# Side-chain swaps in a minibinder against a Lactobacillus PTS EIIA protein

The starting design was a 73-residue minibinder with a short strand and three helices. It rested its strand and its first and third helices against the target, a PTS EIIA type-2 domain-containing protein from Lactobacillus. All structures and effects on binding were computed, not measured.

Target sequence: MNEILLKSCDFDVTDQKAAFKIVADIVASKMFVSKATVLKSLSTREKIANTALVKGIAIPHIILESDFTPWLLILKSKILIADWDCLDDSKVNTLICLVVPKIIKKSNKSFKKIIQIIDKLANDTVIAKINKAESATEIVQILKR

Starting binder sequence: MAKKDEFDFEKAYKALAKLKKEYIKEYRKTDDKEAKEEIKRQFYDDMKAAFFGKDDPDDRQFFRFFLILFMRR

In silico complex, binder last:
């Protein structure tokens, strides 16, 4: 079973647009697509419903046309993203970005792993560990457990 | 063009956008806390019905995944 690619980055960003530009730079480079394509995908998803959840965590989505193994991008900001509010009124400082193909089989092993990882965010103990984490690398280790 | 064994992110987003508009409209009509909770529950049920199987365990896990992404906590 192939391991899900988890990439981590620590940044200090003050607003959602700046966060999305950083996400787009990383994803566009890795997936060999334009930044504009990634930004459009992020914006399209965000306009439907705020991807910020609770306790400073957001789960942005990037859908790309090609068929590829889905992966997660973990970003942590040391400062709060001032214009990006979670459902509990906390400010976002942690992004768990989904990078997925447009259509995917429910039986896909990597997709099932991503679903399992995201399901961990329903656990308050996991959320507390993420909030105490000092780096995106530490968050990756928490989600792998 | 999503088949039974496939998940279509784009189709899910379009359905969510439609239901969100209806949910917000109904939510704004009342200040009653219990009525607001019922409206929220109706939204979850409508999303579940639109894209997820009723009794399929895999669809329930995908529904939890979807709830975490859009509505939960």
């Amino acid at each position: 079973m192939n391991e899900i690619l988890l990439k981590s980055c620590d940044f200090d960003v003050t607003d959602q647009k700046a966060a999305f530009k950083i996400v787009a730079d990383i994803v566009a480079s890795k997936m060999f697509v334009s930044k504009a394509t990634v930004l459009k995908s992020l914006s399209t998803r965000e306009k439907i419903a705020n991807t910020a959840l609770v306790k400073g965590i957001a789960i942005p989505h990037i859908i790309l046309e090609s068929d590829f193994t889905p992966w997660l991008l973990i970003l942590k900001s040391k400062i709060l993203i001032a214009d990006w509010d979670c459902l509990d009124d906390s400010k976002v400082n942690t992004l768990i970005c989904l990078v997925v193909p447009k259509i995917i089989k429910k039986s896909n092993k990597s997709f099932k792993k991503i679903i399992q990882i995201i399901d961990k965010l329903a656990n308050d103990t996991v959320i507390a560990k993420i909030n105490k984490a000092e780096s995106a690398t530490e968050i990756v280790q928490i989600l792998k457990r | 063009m999503a088949k039974k064994d496939e998940f279509d992110f784009e189709k899910a987003y379009k359905a969510l956008a439609k239901l969100k508009k209806e949910y917000i409209k109904e939510y704004r009509k009342t200040d009653d806390k219990e009525a607001k909770e019922e409206i929220k529950r109706q939204f979850y049920d409508d999303m579940k019905a639109a894209f997820f199987g009723k009794d399929d365990p895999d669809d329930r896990q995908f529904f939890r995944f979807f709830l975490i992404l859009f509505m939960r906590r």

Binder Asp5, Phe7 and Phe9 paired through backbone hydrogen bonds with target Lys106, Ile104 and Lys102. On the binder's first helix, Tyr13 lay among target Arg45, Ile48, His61 and Ile63. On its third, Phe65 covered target Leu98, Phe111, Ile115 and Ile118, while Arg64 formed a salt bridge with target Asp119.

## E6R+I68V

The E6R+I68V variant was predicted to be neutral, leaving the starting design as the running best. On the binder's strand, Arg6 kept the glutamate's contact with target Ile103 but not Lys105. On the third helix, the smaller Val68 stayed against target Ile118 and exchanged Asp119 for Leu121 and Ala122.

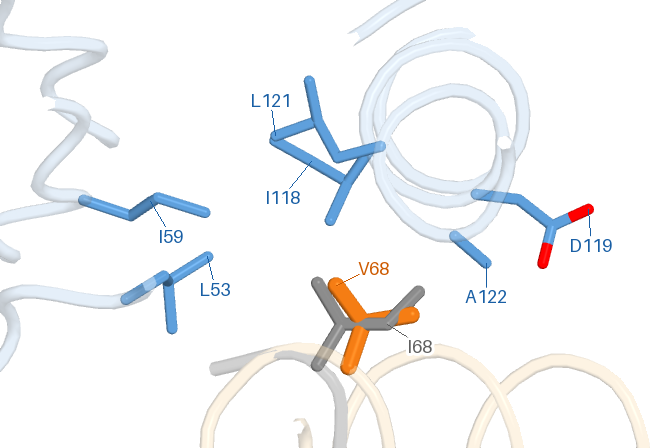
Binder I68V near target Ile118, Asp119, Leu121 and Ala122, with the old side chain gray, the new one orange and target residues blue. These views use one predicted model apiece and draw its polar contacts as dashes; the text follows the consensus of the predictions, so the two can differ.

## F7Y+I68L

Computed binding held level with F7Y+I68L, which was not kept. Binder Tyr7 preserved the strand pairing and added packing against target Ile104 and Lys106. Binder Leu68, however, left target Ile118 and Asp119 and only grazed Leu53, so a gain may have offset a loss.

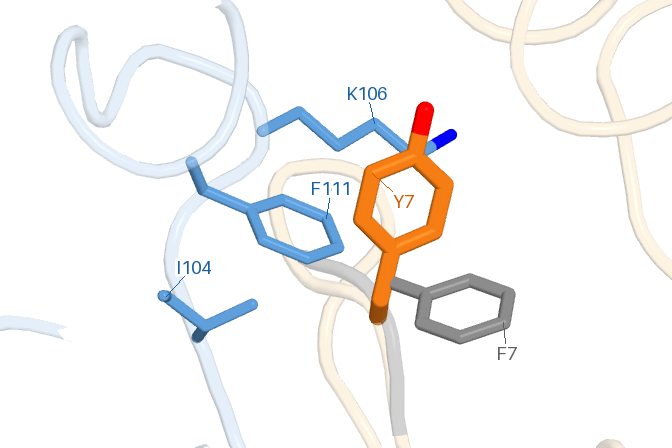
Binder F7Y beside target Ile104, Lys106 and Phe111.

## F7W

F7W was also predicted to be neutral and was set aside. The larger ring reached target Ile104, Lys106 and Ile115 as well as Phe111. Binder Gln61 and Phe62 meanwhile lost Ile115, suggesting that packing was mostly redistributed.

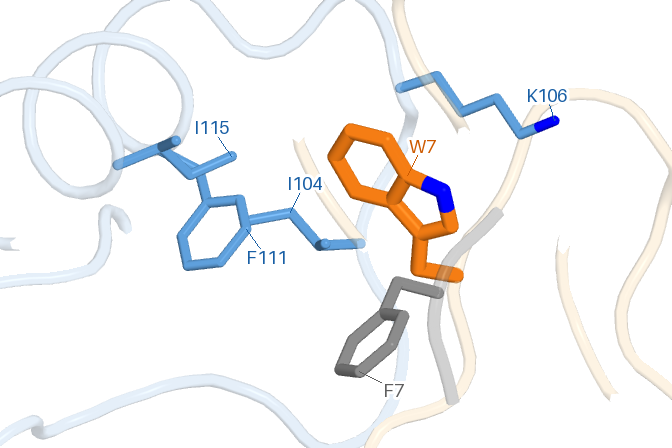
Binder F7W with target Ile104, Lys106, Phe111 and Ile115.

## D59W+F70Y

D59W+F70Y made no appreciable difference to predicted binding and was dropped. In a binder loop, Trp59 gave up the aspartate's salt bridge to target Lys106 and found no lasting partner. On the third helix, Tyr70 retained target Arg45 but lost His61. Neither lost contact appeared essential here.

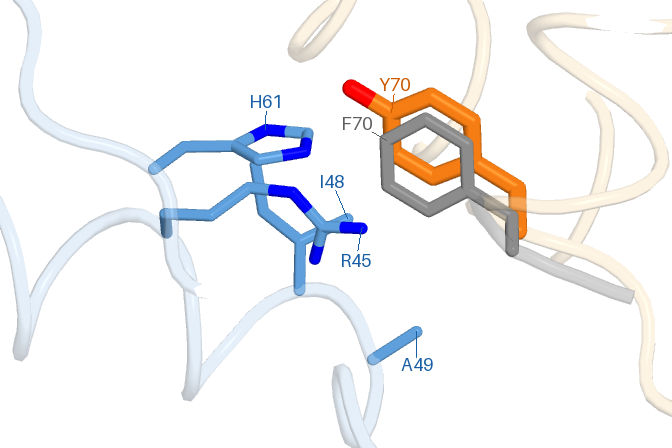
Binder F70Y near target Arg45, Ile48, Ala49 and His61.

## D5E+F7L

The prediction for D5E+F7L was neutral, so the starting design stood. Binder Glu5 and Leu7 kept their hydrogen bonds to target Lys106 and Ile104, as befits bonds made by the main chain. Leu7 lost the aromatic ring's contact with target Phe111 at no evident net cost.

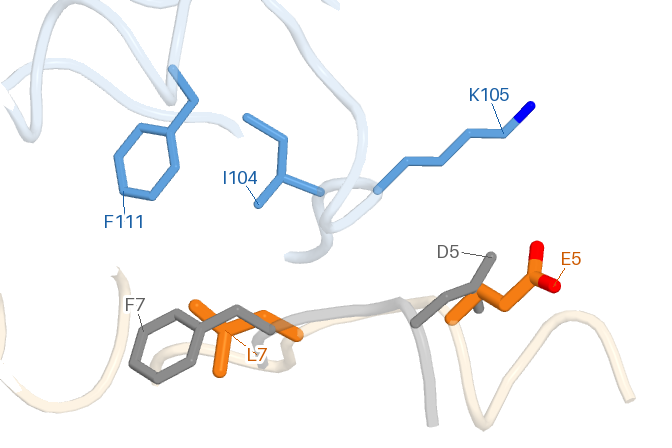
Binder F7L and D5E alongside target Ile104, Lys105 and Phe111.

## L67Q

Computed binding went up with L67Q, which became the running best. Neither residue at this third-helix position touched the target consistently, and binder Asp59 lost its salt bridge to target Lys106, so the contacts did not explain the gain. A polar side chain may simply have suited a site outside the interface.

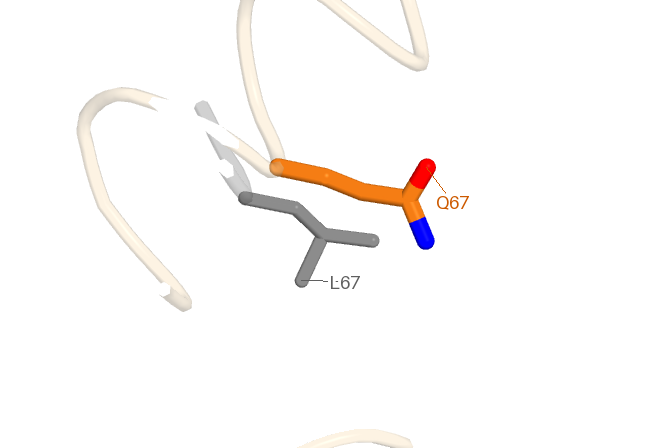
Binder L67Q, with no target residue close enough to draw.

## A2V+Y13S

A2V+Y13S was predicted to be strongly beneficial and was carried forward with L67Q. Binder Ser13 shed the tyrosine's packing against target Arg45, Ile48, His61 and Ile63, yet still hydrogen-bonded to His61. Along the same helix, binder Glu10 gained a backbone bond to target Lys102, Ala17 met target Arg45, and Lys20 moved its hydrogen bond from the backbone of target Ile48 to that of Asn50.

Removing the bulky ring may have let the helix settle more favorably. Binder Val2 only brushed target Ile103, where alanine had made no stable contact, but neither swap was tested alone.

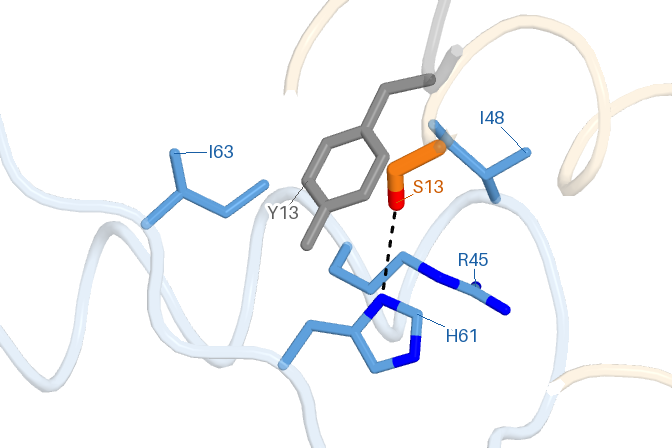
Binder Y13S among target Arg45, Ile48, His61 and Ile63.

## R28Y+D59V

With R28Y+D59V, computed binding went down sharply, and the variant was discarded. In the running best, first-helix Arg28 hydrogen-bonded to the backbone of target Cys86 and paired with Asp89, while binder Asp59 again bridged to target Lys106. The uncharged replacements could form neither salt bridge: Tyr28 merely skimmed target Leu87, and Val59 hardly reached Lys106.

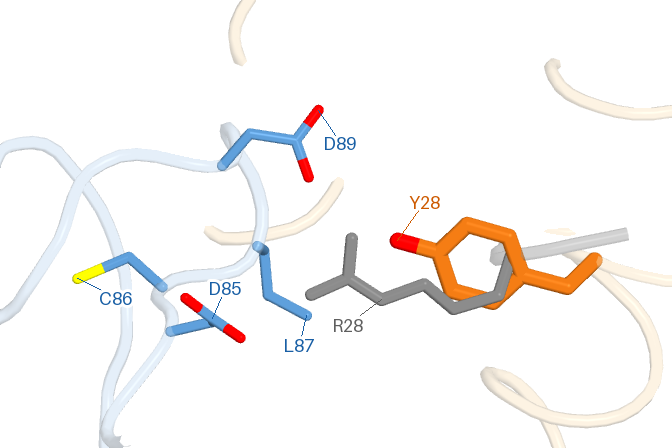
Binder R28Y near target Asp85, Cys86, Leu87 and Asp89.

## K21R+L69I

K21R+L69I was predicted to be beneficial, and both swaps entered the running best. Binder Lys21 had only grazed target Ile48 and Ala49 from the first helix, whereas Arg21 packed against Ile48. On the third helix, Ile69 touched target Ile59 and Leu98, as leucine had. The arginine's firmer contact was a plausible cause, although a better fit of isoleucine could not be excluded.

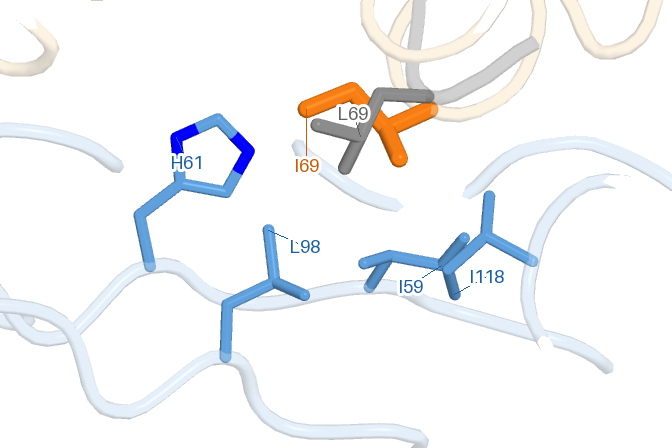
Binder L69I with target Ile59, His61, Leu98 and Ile118.

## E10M+Y27H

A large fall in computed binding followed E10M+Y27H, and neither first-helix swap was kept. Binder Met10 still lay against target Lys102 but lacked the glutamate's salt bridge and backbone bond to it, as well as its contact with target Ile63. Binder His27 lost the tyrosine's packing on target Leu87, and the bond from binder Ser13 to target His61 disappeared. The helix seemed to have loosened at both ends.

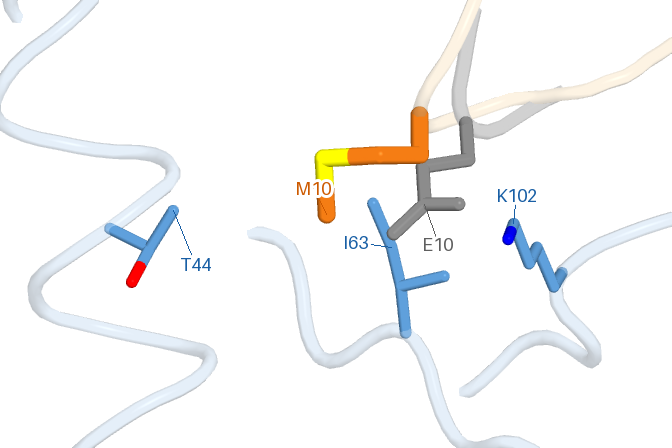
Binder E10M near target Thr44, Ile63 and Lys102.

## P57E+Q61D

P57E+Q61D was predicted to be strongly deleterious and was rejected. Binder loop position 57 had no stable target contact before or after. On the third helix, the shorter Asp61 scarcely reached target Ile115, against which glutamine had packed. Farther away, binder Glu10 lost its backbone bond to target Lys102, and Ser13 its bond to target His61. Both swaps added negative charge, but this variant could not separate their effects.

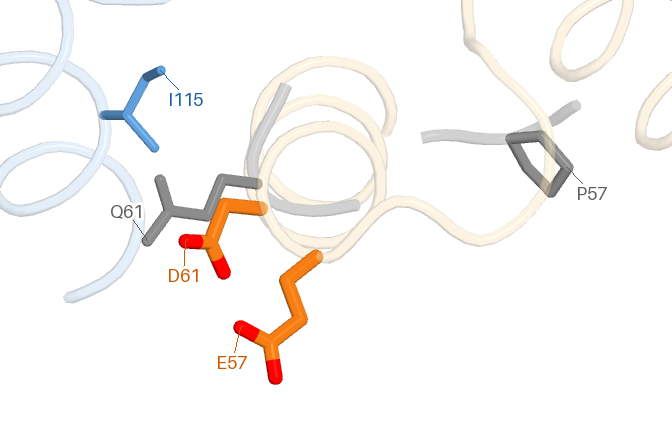
Binder Q61D and P57E with target Ile115.

## F7L

On its own, F7L left computed binding about the same and was not adopted. Binder Leu7 kept the backbone bond to target Ile104 and touched Phe111, which binder Phe7 no longer did in the running best. Strand pairing again seemed to matter more than the choice of hydrophobic side chain.

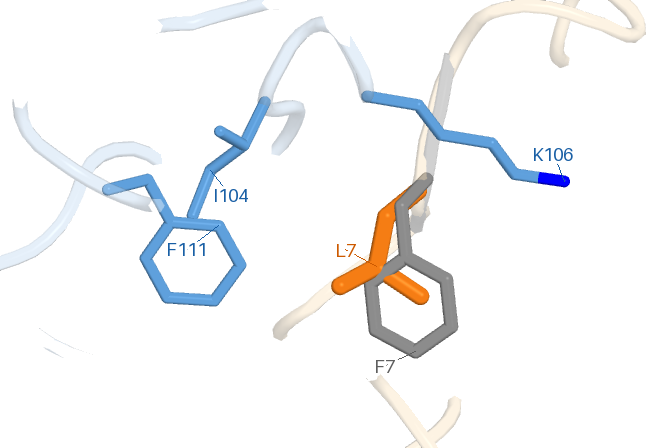
Binder F7L beside target Ile104, Lys106 and Phe111.

## R28Y

R28Y alone was predicted to be deleterious, so arginine stayed. Binder Tyr28 held no lasting contact, whereas Arg28 had engaged target Cys86, Leu87 and Asp89. A long, positive hydrogen-bond donor apparently suited this acidic target loop. The drop was smaller than for R28Y+D59V, but the running best had since changed, so the difference could not be assigned to D59V.

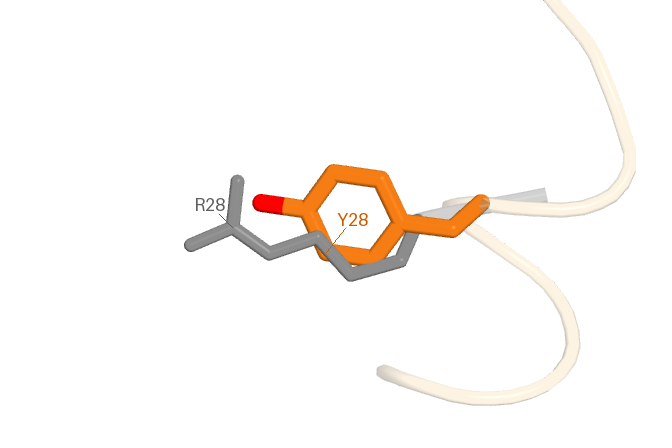
Binder R28Y, with the old binder laid onto the new pose and no target residue close enough to draw.

## D8Q+K20Q

Computed binding went down with D8Q+K20Q, and the running best was unchanged. On the binder's strand, Gln8 lay against target Ile103 just as aspartate had. On the first helix, Gln20 lost the lysine's hydrogen bonds to the backbone of target Asn50 and Ala52 and made only glancing contacts. That loss was the likelier cause, even though the swap removed a positive charge from beside target Arg45.

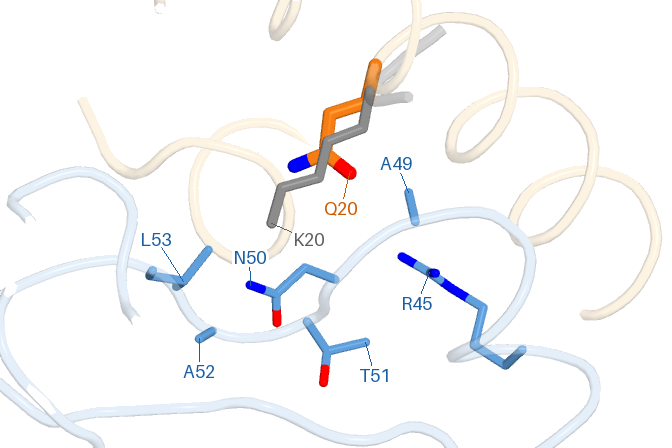
Binder K20Q near target Arg45, Ala49, Asn50 and Ala52.

## I39L+M71P

I39L+M71P lowered predicted binding steeply and was not retained. Position 39, on the binder's second helix, had no persistent target contact with either residue. Binder Pro71 packed against target Leu53 more fully than methionine had, yet binder Glu10 and Ser13 lost hydrogen bonds to the target. Proline lacks a backbone amide hydrogen and may have distorted the end of the third helix, although Leu39 could also have disturbed the fold.

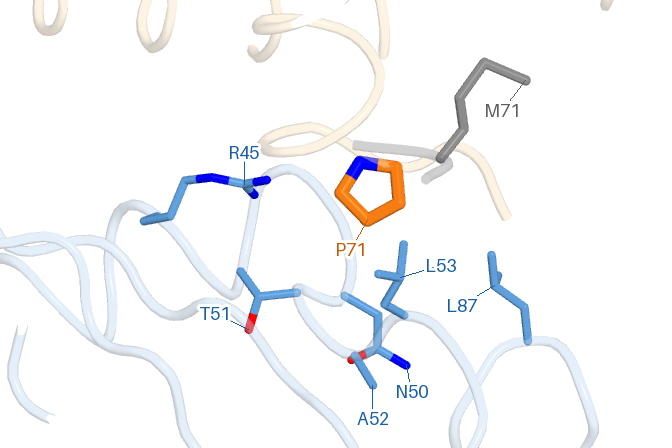
Binder M71P near target Arg45, Asn50, Leu53 and Leu87.

## P57E

By itself, P57E was predicted to be strongly deleterious, and proline was kept. Neither residue made steady contact with the target, but binder Lys4 and Glu10 lost their backbone bonds to target Lys106 and Lys102. The effect was presumably indirect, perhaps through loss of proline's rigidity in the loop. This swap was sufficient to account for the result of P57E+Q61D, leaving the effect of Q61D unknown.

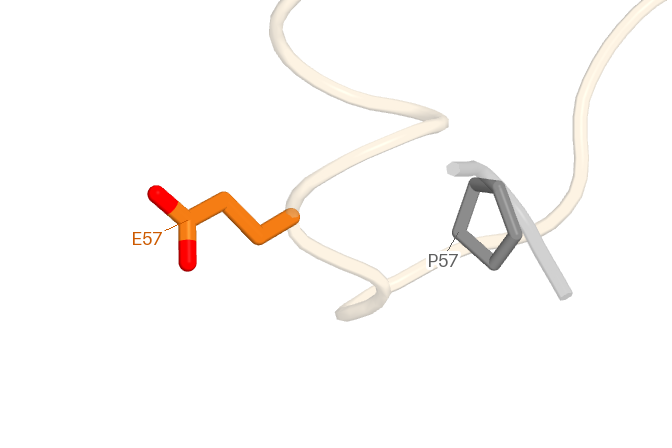
Binder P57E, with the old binder superposed on the new pose and no target residue near enough to draw.

## A2V+Y13S+K21R+L67Q+L69I

The best design overall carried A2V+Y13S+K21R+L67Q+L69I. Its predicted binding was far better than that of the starting design, and its interface was modelled with confidence.

Final binder sequence: MVKKDEFDFEKASKALAKLKREYIKEYRKTDDKEAKEEIKRQFYDDMKAAFFGKDDPDDRQFFRFFQIIFMRR

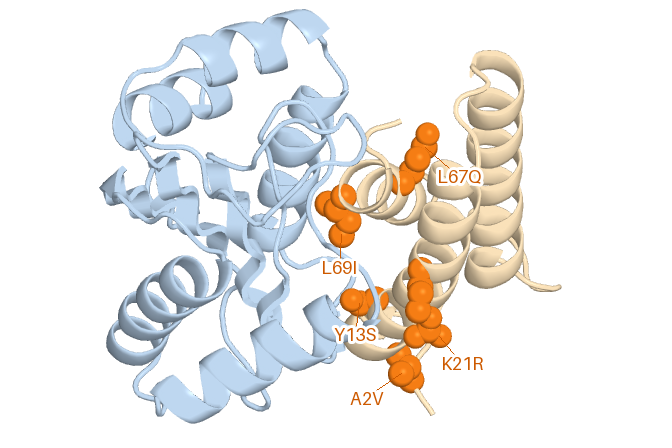
The final complex, with the target pale blue, the binder pale orange and side chains that differ from the start as orange spheres.

## What the predictions favored

The predictions favored a binder that paired its backbone with target Lys102, Ile104 and Lys106, with leucine or an aromatic residue serving equally at binder position 7. Hydrophobic binder residues Phe9, Phe62, Phe65, Ile68 and Ile69 covered the target's nonpolar surface around Ile59, Leu98, Phe111 and Ile118. Beside them, binder Arg64 and Arg72 bridged to target Asp119 and Asp124. Those phenylalanines and arginines were never swapped, so their importance was inferred from contacts alone.

Along the binder's first helix, the preferred pattern was an acid at position 10 for target Lys102, a small hydrogen-bonding residue at 13 for target His61, lysine at 20 for the target backbone at Asn50 and Ala52, and arginines at 21 and 28 for target Ile48 and Asp89. Of these, only position 28 was tested singly. Outside the interface, the binder fared better with glutamine at 67 and proline at 57. The predictions argued against replacing Pro57 with glutamate or Arg28 with tyrosine and, less certainly, against removing the charges at 10 and 20 or placing proline in the third helix.